# Side-chain swaps in a minibinder against YajC

The target was the preprotein translocase subunit YajC from Bacteroidota, possibly a single domain of it.

Target sequence: MKNLLLLLFILFLSFKTFAQQTDQEGIKQTINTLFDAMRKGDSTLLRSTFAKDIVFQSIANKKNGSVALVTENANDFIKQIGTPHKEVYDEQIVYSDIKIDGDLASVWAPYKFYLGKTFSHCGVDVFQLLKNKDGWKIIYIVDTRRKDNCI

Starting minibinder: DEEDKELVKKVIKKMKRLKKEYKEAEKNLPEDSEEYKKIASRYFAIKDILFYFNIYPDELDEITLEELKEMLNEAEDIPSEYGEEAIEELKKEL

Folding the sequences together gives this model.
């Protein structure tokens, strides 16, 4: 009887750990697919990572010294990725932090962006995702952009 | 000086026209057509340059002639097939 209760408790803990690992892997798969789609110029694959009503923003340090929130048109971004271009859009990230609360996730990811082999800029990507019947989808991206002090 | 400002204004006006042409093409042309690809590539070449130099659309009126020349000269390493043509058209104004 004691050994059976211990086994059931161990199985319960293992199940919780496996479910958490699967969510982290699914979140990373969605974000990795975004950047793979950018490298391939595959707008259909890119769109598949986004929720319908995705918001795409940047924290802009303006020439006049002010700080502003700039909203990008997500459809224009998707079409830009799928439009023929000479240099590969290569964004490389590090997963610094992944927070999960059920069907919500938040990701903090320092990045470096390259046009082909040419460094363009760096900063941090912040992703918010939801999980639905189709998997983890990106609902919000905000970034910072700078030429130096890359993480 | 005033002549430099007028040259910059001419180039900015052409950049804005490329955006307008893309928006019309997006509405009216199939994405797999050569006409769409040409118009879109011309516009996105400009967007890529502004992105590389971290220049936002509302800052275009603040660009100096020297900054504009630097942007367009460095753009040679960035554009697509049709984007190179658009960059050269902008350079002709300078």
């Amino acid at each position: 009887m004691k050994n059976l209760l211990l086994l059931l408790f161990i199985l319960f803990l293992s199940f919780k750990t496996f479910a958490q690992q699967t969510d982290q892997e699914g979140i990373k798969q969605t974000i990795n697919t975004l950047f793979d789609a950018m490298r391939k110029g595959d707008s259909t694959l890119l769109r598949s990572t986004f929720a319908k009503d995705i918001v795409f923003q940047s924290i802009a340090n303006k020439k006049n010294g002010s700080v502003a929130l700039v909203t990008e048109n997500a459809n224009d971004f998707i079409k830009q990725i799928g439009t023929p271009h000479k240099e590969v859009y290569d964004e490389q990230i590090v997963y610094s932090d992944i927070k999960i609360d059920g069907d919500l996730a938040s990701v903090w990811a320092p990045y470096k962006f390259y046009l082909g082999k040419t460094f363009s800029h760096c900063g941090v990507d912040v992703f918010q995702l939801l999980k639905n019947k189709d998997g983890w989808k990106i609902i919000y991206i905000v970034d910072t952009r700078r030429k130096d002090n890359c993480i | 000086d005033e002549e430099d400002k007028e040259l910059v204004k001419k180039v900015i006006k052409k950049m804005k026209r490329l955006k307008k042409e893309y928006k019309e093409a997006e509405k009216n042309l199939p994405e797999d057509s050569e006409e769409y690809k040409k118009i879109a590539s011309r516009y996105f070449a400009i967007k890529d340059i502004l992105f590389y130099f971290n220049i936002y659309p509302d800052e275009l009126d603040e660009i100096t002639l020297e900054e504009l020349k630097e942007m367009l000269n460095e753009a040679e390493d960035i554009p697509s097939e049709y984007g190179e043509e658009a960059i050269e058209e902008l350079k002709k104004e300078l």

All structures and outcomes here are model predictions, and none was measured experimentally.

## Around target K79 and T83

Computed for E26->W/E59->H/D77->S: weaker binding than the starting design. Binder E26 had formed a salt bridge with target K79, though it sat near the like-charged D76. Tryptophan lay against target N75 and K79 but could not pair charges. Binder H59 lost the glutamate's hydrogen bond to the target K63 backbone, and S77 made no lasting contact. The lost polar interactions may have outweighed the added bulk. The starting design remained the current lead.

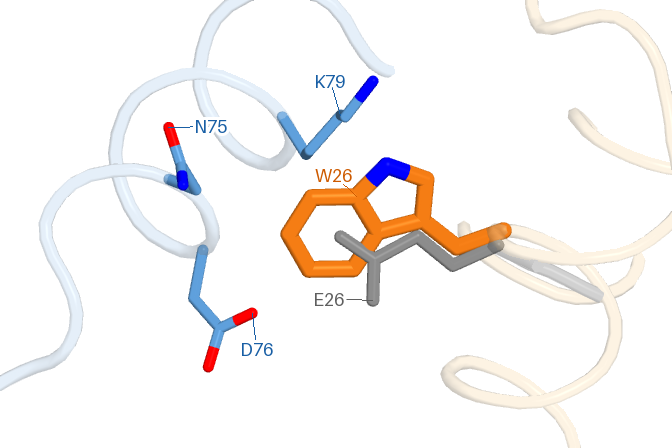
Binder E26->W beside target N75, D76 and K79, with the old side chain gray, the new one orange and target residues blue. Dashes in these pictures mark polar contacts in a single prediction; a bond that most other predictions lack is treated as absent in the text.

For the binder carrying E26->R/E31->M/F51->W, predicted association was disfavored relative to the current lead. Binder R26 paired with target D76, but binder K23 lost its own bridge to that residue, and neither R26 nor M31 could keep a salt bridge to target K79. On helix 2, W51 reached target F77 and Q80 while leaving R145. Giving up the acidic partners of that lysine was a plausible cost.

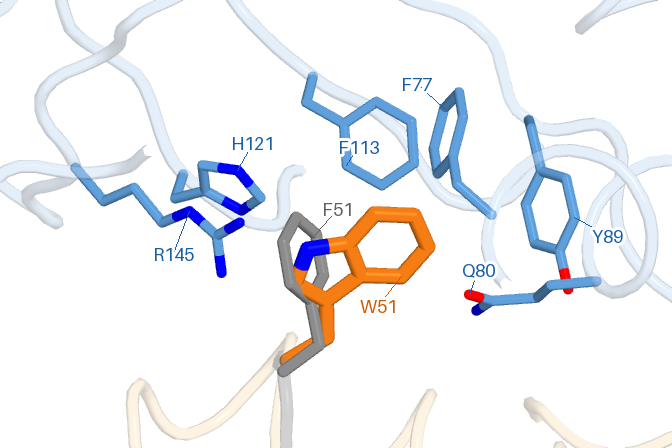
Binder F51->W with target F77, Q80, Y89, F113, H121 and R145.

Binding-wise, the S41->N mutant was predicted to be impaired. Serine and asparagine alike only grazed target T83 and P84 from helix 2, so the longer side chain gained nothing. Nearby, binder D48 stopped resting against target Y89, but the contacts offered no clear link between that loss and the swap.

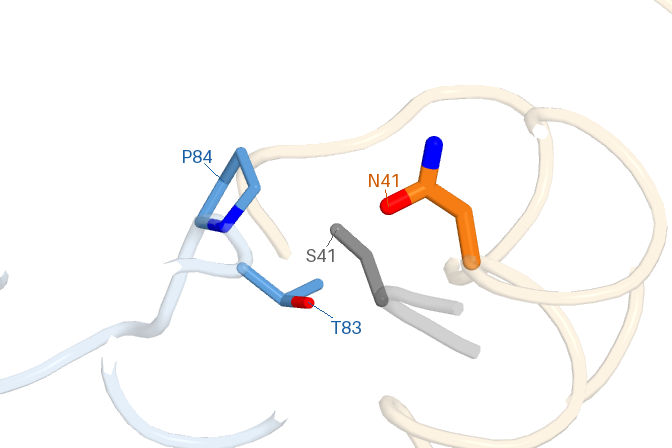
Binder S41->N next to target T83 and P84.

Computed for F44->M/K47->Y/S80->N: much weaker binding. Binder M44 still covered target K79, Q80 and T83, as the phenylalanine had. Y47 replaced a salt bridge to target E72 with a hydrogen bond and pressed against D76, F77 and Q80, while binder N80 lost the serine's contact with target H85. The binder shifted, losing packing against target P84 and Y89. The changes on helix 2 may have altered how it seated.

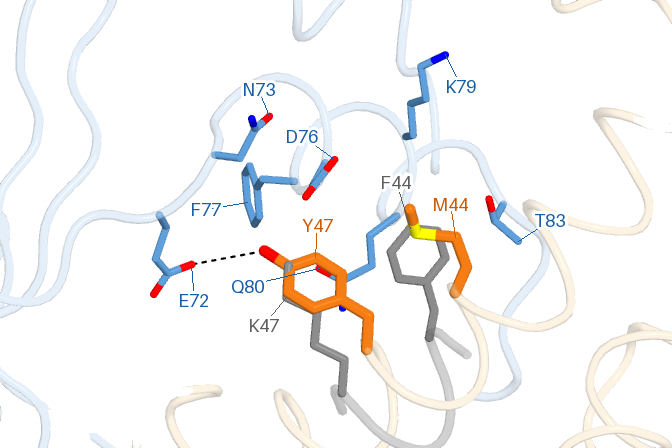
Binder F44->M/K47->Y with target E72, D76, F77, K79, Q80 and T83.

For the binder carrying F44->R/Y52->R/E84->G, modelled association was strongly disfavored. No reliable arrangement of the complex emerged, so new contacts could not be read. The swaps removed the ring covering target K79, Q80 and T83 and the ring against target S120, placing positive charges near lysine-rich surfaces. Binder E84 had only brushed target K86, although glycine could have loosened its helix.

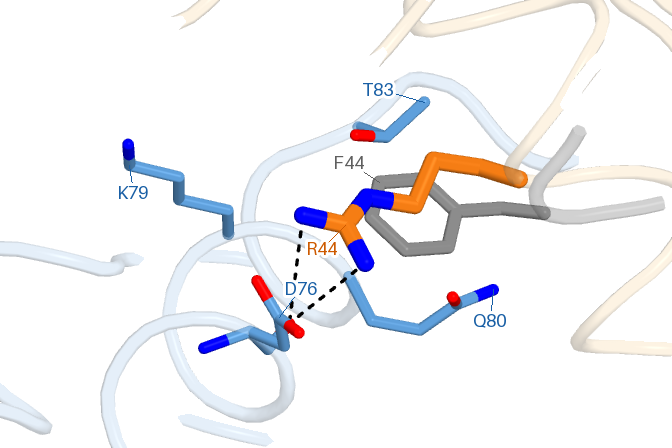
Binder F44->R near target D76, K79, Q80 and T83.

Binding-wise, the E31->R/A40->S/F44->Q mutant was expected to be severely impaired. It too could not be placed with confidence. Arginine reversed the charge that had paired with target K79, glutamine replaced the ring beside that lysine, and serine added polarity near target T83. Binder F44 had now been replaced in three poorly faring mutants, which suggested that it mattered, though it was never changed alone.

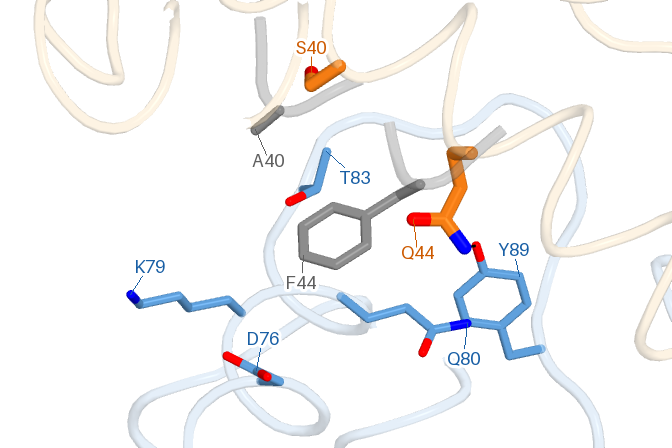
Binder F44->Q/A40->S with target D76, K79, Q80, T83 and Y89.

Computed for A40->Y/S41->H/K47->T: far weaker binding, with no dependable placement on the target. Binder A40 and S41 had been small residues skimming target T83, and two rings there may have crowded the target loop. Threonine was also too short to reproduce binder K47's links to target E72 and Q80. None of these mutants had displaced the starting design.

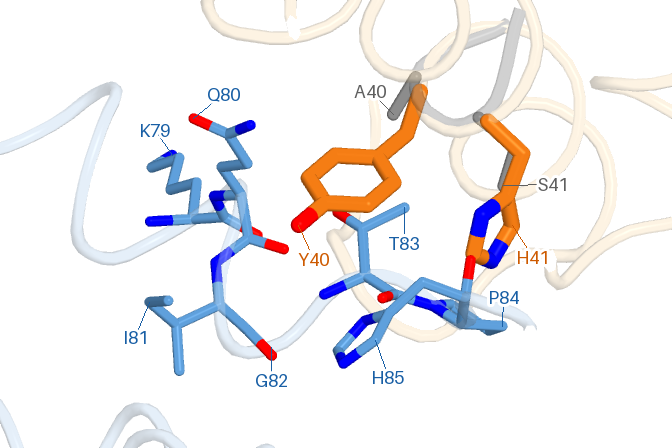
Binder A40->Y/S41->H, overlaid on the earlier design's pose, beside target residues K79 through H85.

## The target loop at P84 to E87

For the binder carrying S80->N, predicted association was on par with the current lead. This binder loop position kept its contact with target H85, and the amide added a hydrogen bond to the target P84 backbone. Such a bond may only repay the cost of displacing water. The swap was not kept on its own.

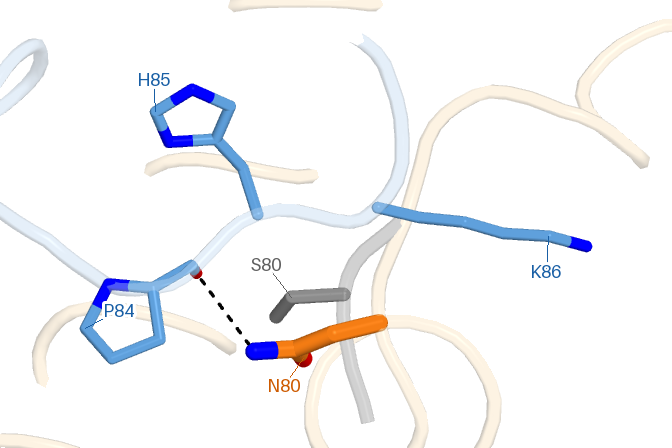
Binder S80->N with target P84, H85 and K86.

Binding-wise, the I63->L/I78->L/S80->N mutant was predicted to be improved, and it became the current lead. Binder N80 again bonded to the target P84 backbone, and binder D77 gained a backbone hydrogen bond with target K86. L78 touched target L115 more lightly than isoleucine had, and position 63 of the binder had no lasting contact either way. Since S80->N alone had been neutral, the leucines probably contributed, perhaps by letting the end of helix 4 settle differently.

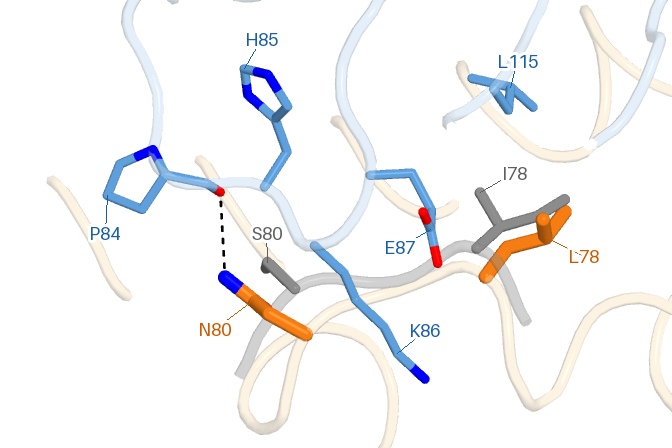
Binder S80->N/I78->L with target P84, H85, K86, E87 and L115.

## Target L115, S120 and their surroundings

Computed for Y52->F: weaker binding than the current lead. Near the end of helix 2, phenylalanine kept the tyrosine's contacts with target L115 and S120 and its backbone hydrogen bond with K147, and it also reached T118. Removing the hydroxyl cost no evident interaction, so the contacts did not explain the decline. The tyrosine stayed.

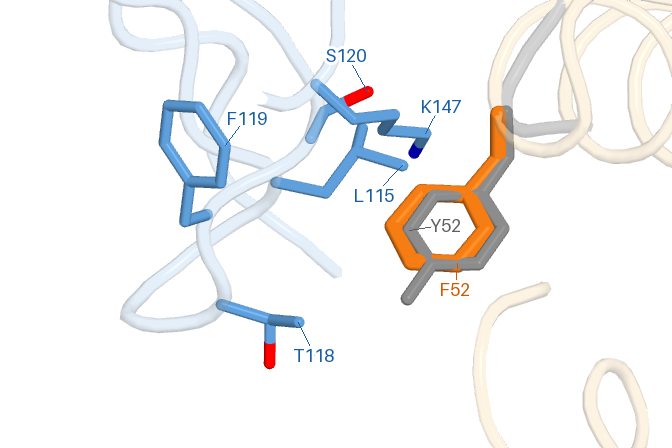
Binder Y52->F among target L115, T118, F119, S120 and K147.

For the binder carrying P79->A, modelled association was favored, making this mutant the current lead. Both proline and alanine were only marginally in touch with target K86, but the neighboring binder N80 now lay against that lysine. Releasing proline's backbone constraint may have let the binder loop fit more closely.

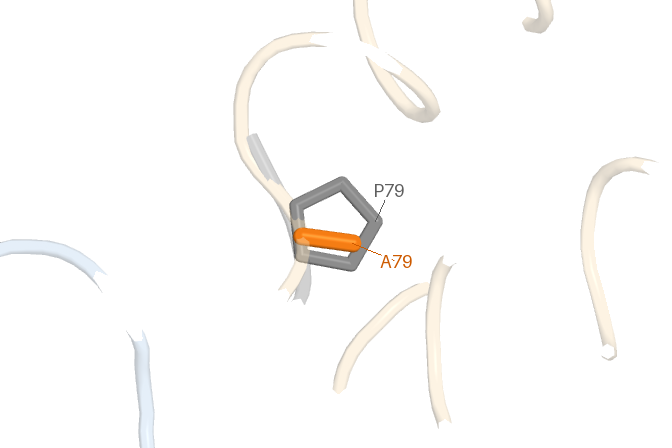
Binder P79->A, with no target residue near enough to be drawn.

Binding-wise, the S41->T/Y52->V/D58->N mutant was predicted to be heavily impaired. In the current lead, binder S41 had hydrogen-bonded to the target P84 backbone, and threonine did not. V52 kept target L115 and the backbone bond to K147 but no longer reached S120. Neutral N58 gave up the salt bridge to target K62, and binder Y56 and E59 also lost contacts with target K62 and K63. With losses at separate sites, no single swap could be blamed.

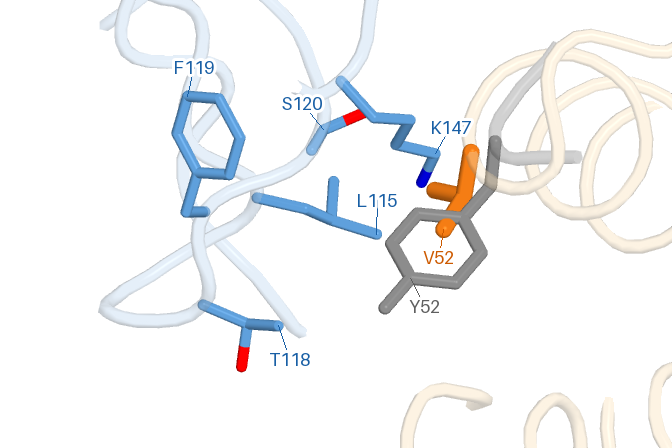
Binder Y52->V with target L115, T118, F119, S120 and K147.

Computed for F51->N/Y52->F/A75->F: tighter binding, and this mutant became the current lead. Binder N51 traded packing against target F113, H121 and R145 for a hydrogen bond to R145. F52 added target T118, and F75 on helix 4 reached target L115, which alanine had not. Binder L78 also settled against target E87 and T118, and binder L63 against target K63. Because Y52->F alone had been unfavorable, the gain probably came from the other swaps or the combination, perhaps through a shared hydrophobic patch around target L115.

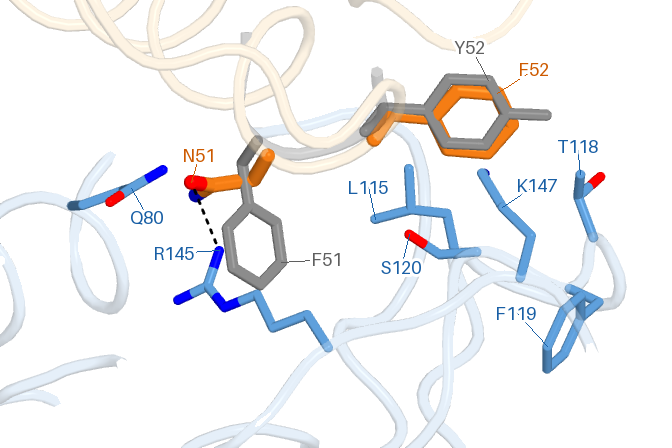
Binder Y52->F/F51->N with target Q80, L115, T118, F119, S120, R145 and K147.

## Target D76, Y89 and the strands near K62

For the binder carrying K23->E/F52->P/L63->N, predicted association was strongly disfavored relative to the current lead. Charge reversal at binder position 23 removed the salt bridge to target D76. P52 lost target L115, T118 and the backbone bond to K147, lying instead against S120, H121 and K147, and proline may also have distorted helix 2. Binder N63 hydrogen-bonded to target N64 in place of the leucine's contact with K63. The whole binder moved, and the swaps were dropped.

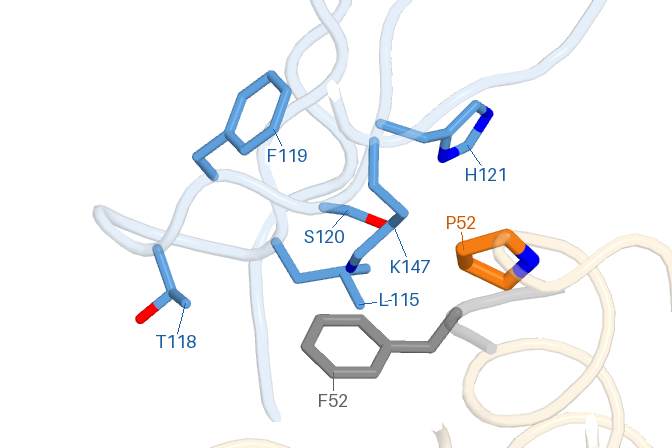
Binder F52->P with target L115, T118, F119, S120, H121 and K147.

Binding-wise, the D48->G/N54->E/E62->Y mutant was expected to be impaired, and it was set aside. Glycine erased binder D48's hydrogen bonds to target Q80 and Y89, and it generally destabilizes helices. Binder E54 made no lasting contact despite the nearby target R145 and K147, and binder N51 lost its bond to R145. A new backbone hydrogen bond between binder Y62 and target K63 apparently did not compensate.

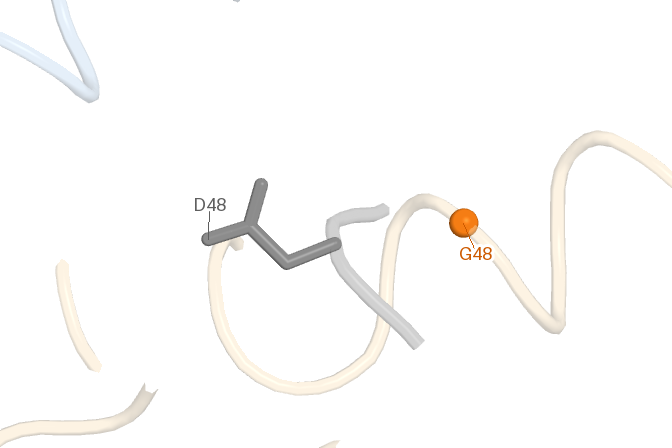
Binder D48->G, with the old binder overlaid on the new pose and no target residue near enough to be drawn.

Computed for I55->Y/E62->W/L78->Q: much weaker binding, leaving the current lead in place. Binder I55 had only skimmed target K63, whereas tyrosine lay across target S58, V70 and R145 and hydrogen-bonded to E72 and R145. Binder W62 found no steady partner, and Q78 lost the leucine's packing against target E87 and T118. The binder shifted, losing contacts from E26 to target N75 and from E31 to target K79. The tyrosine's new interactions may have come at the expense of the established fit.

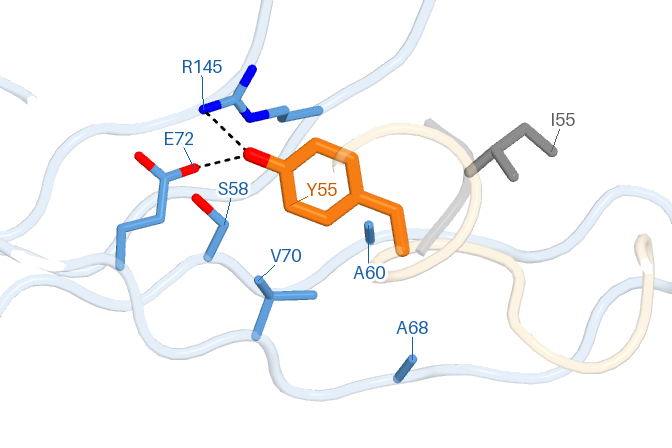
Binder I55->Y, with the old binder overlaid on the new pose, among target S58, A60, A68, V70, E72 and R145.

## What the predictions favored

The best design carried F51->N/Y52->F/I63->L/A75->F/I78->L/P79->A/S80->N. It had a confidently modelled interface and was predicted to bind far better than the starting design.

Final minibinder: DEEDKELVKKVIKKMKRLKKEYKEAEKNLPEDSEEYKKIASRYFAIKDILNFFNIYPDELDELTLEELKEMLNEFEDLANEYGEEAIEELKKEL

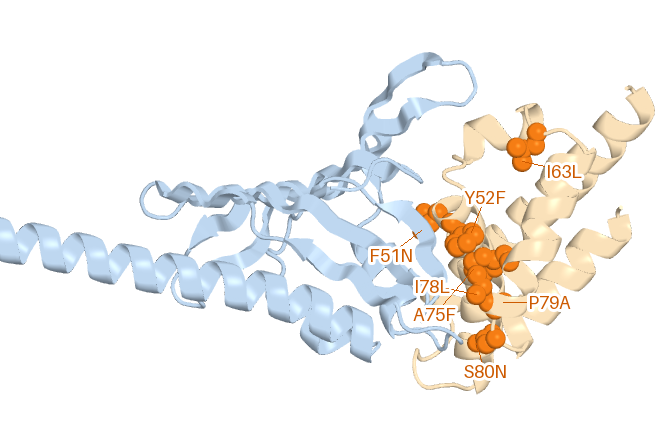
The final complex, with the target pale blue, the binder pale orange and side chains that differ from the start as orange spheres.

The predictions favored a binder whose helix 2 carried the center of the interface: phenylalanine at 44 over target K79, Q80 and T83, aspartate at 48 bonding to target Q80 and Y89, and small residues at 40 and 41 beside target T83 and P84. Complementary charges flanked it, with binder K23 facing target D76, E26 and E31 facing target K79, and D58 and E67 facing target K62 and K63. Binder Y56 covered the target strands at A60 and V70.

The favored changes came as hydrophobic residues at binder 52, 75 and 78 around target L115 and T118, together with leucine at 63, asparagine at 51 toward target R145, and alanine at 79 before asparagine at 80. Of these, only P79->A was shown to help by itself, and Y52->F alone was unfavorable.

The predictions argued against replacing binder F44, enlarging 40 or 41, removing the ring at 52, putting glycine or proline in helix 2, and disrupting the charge pairs, although most of that evidence came from combined swaps. Extra local contacts were a poor guide to predicted binding, especially when they came with a shift of the whole binder.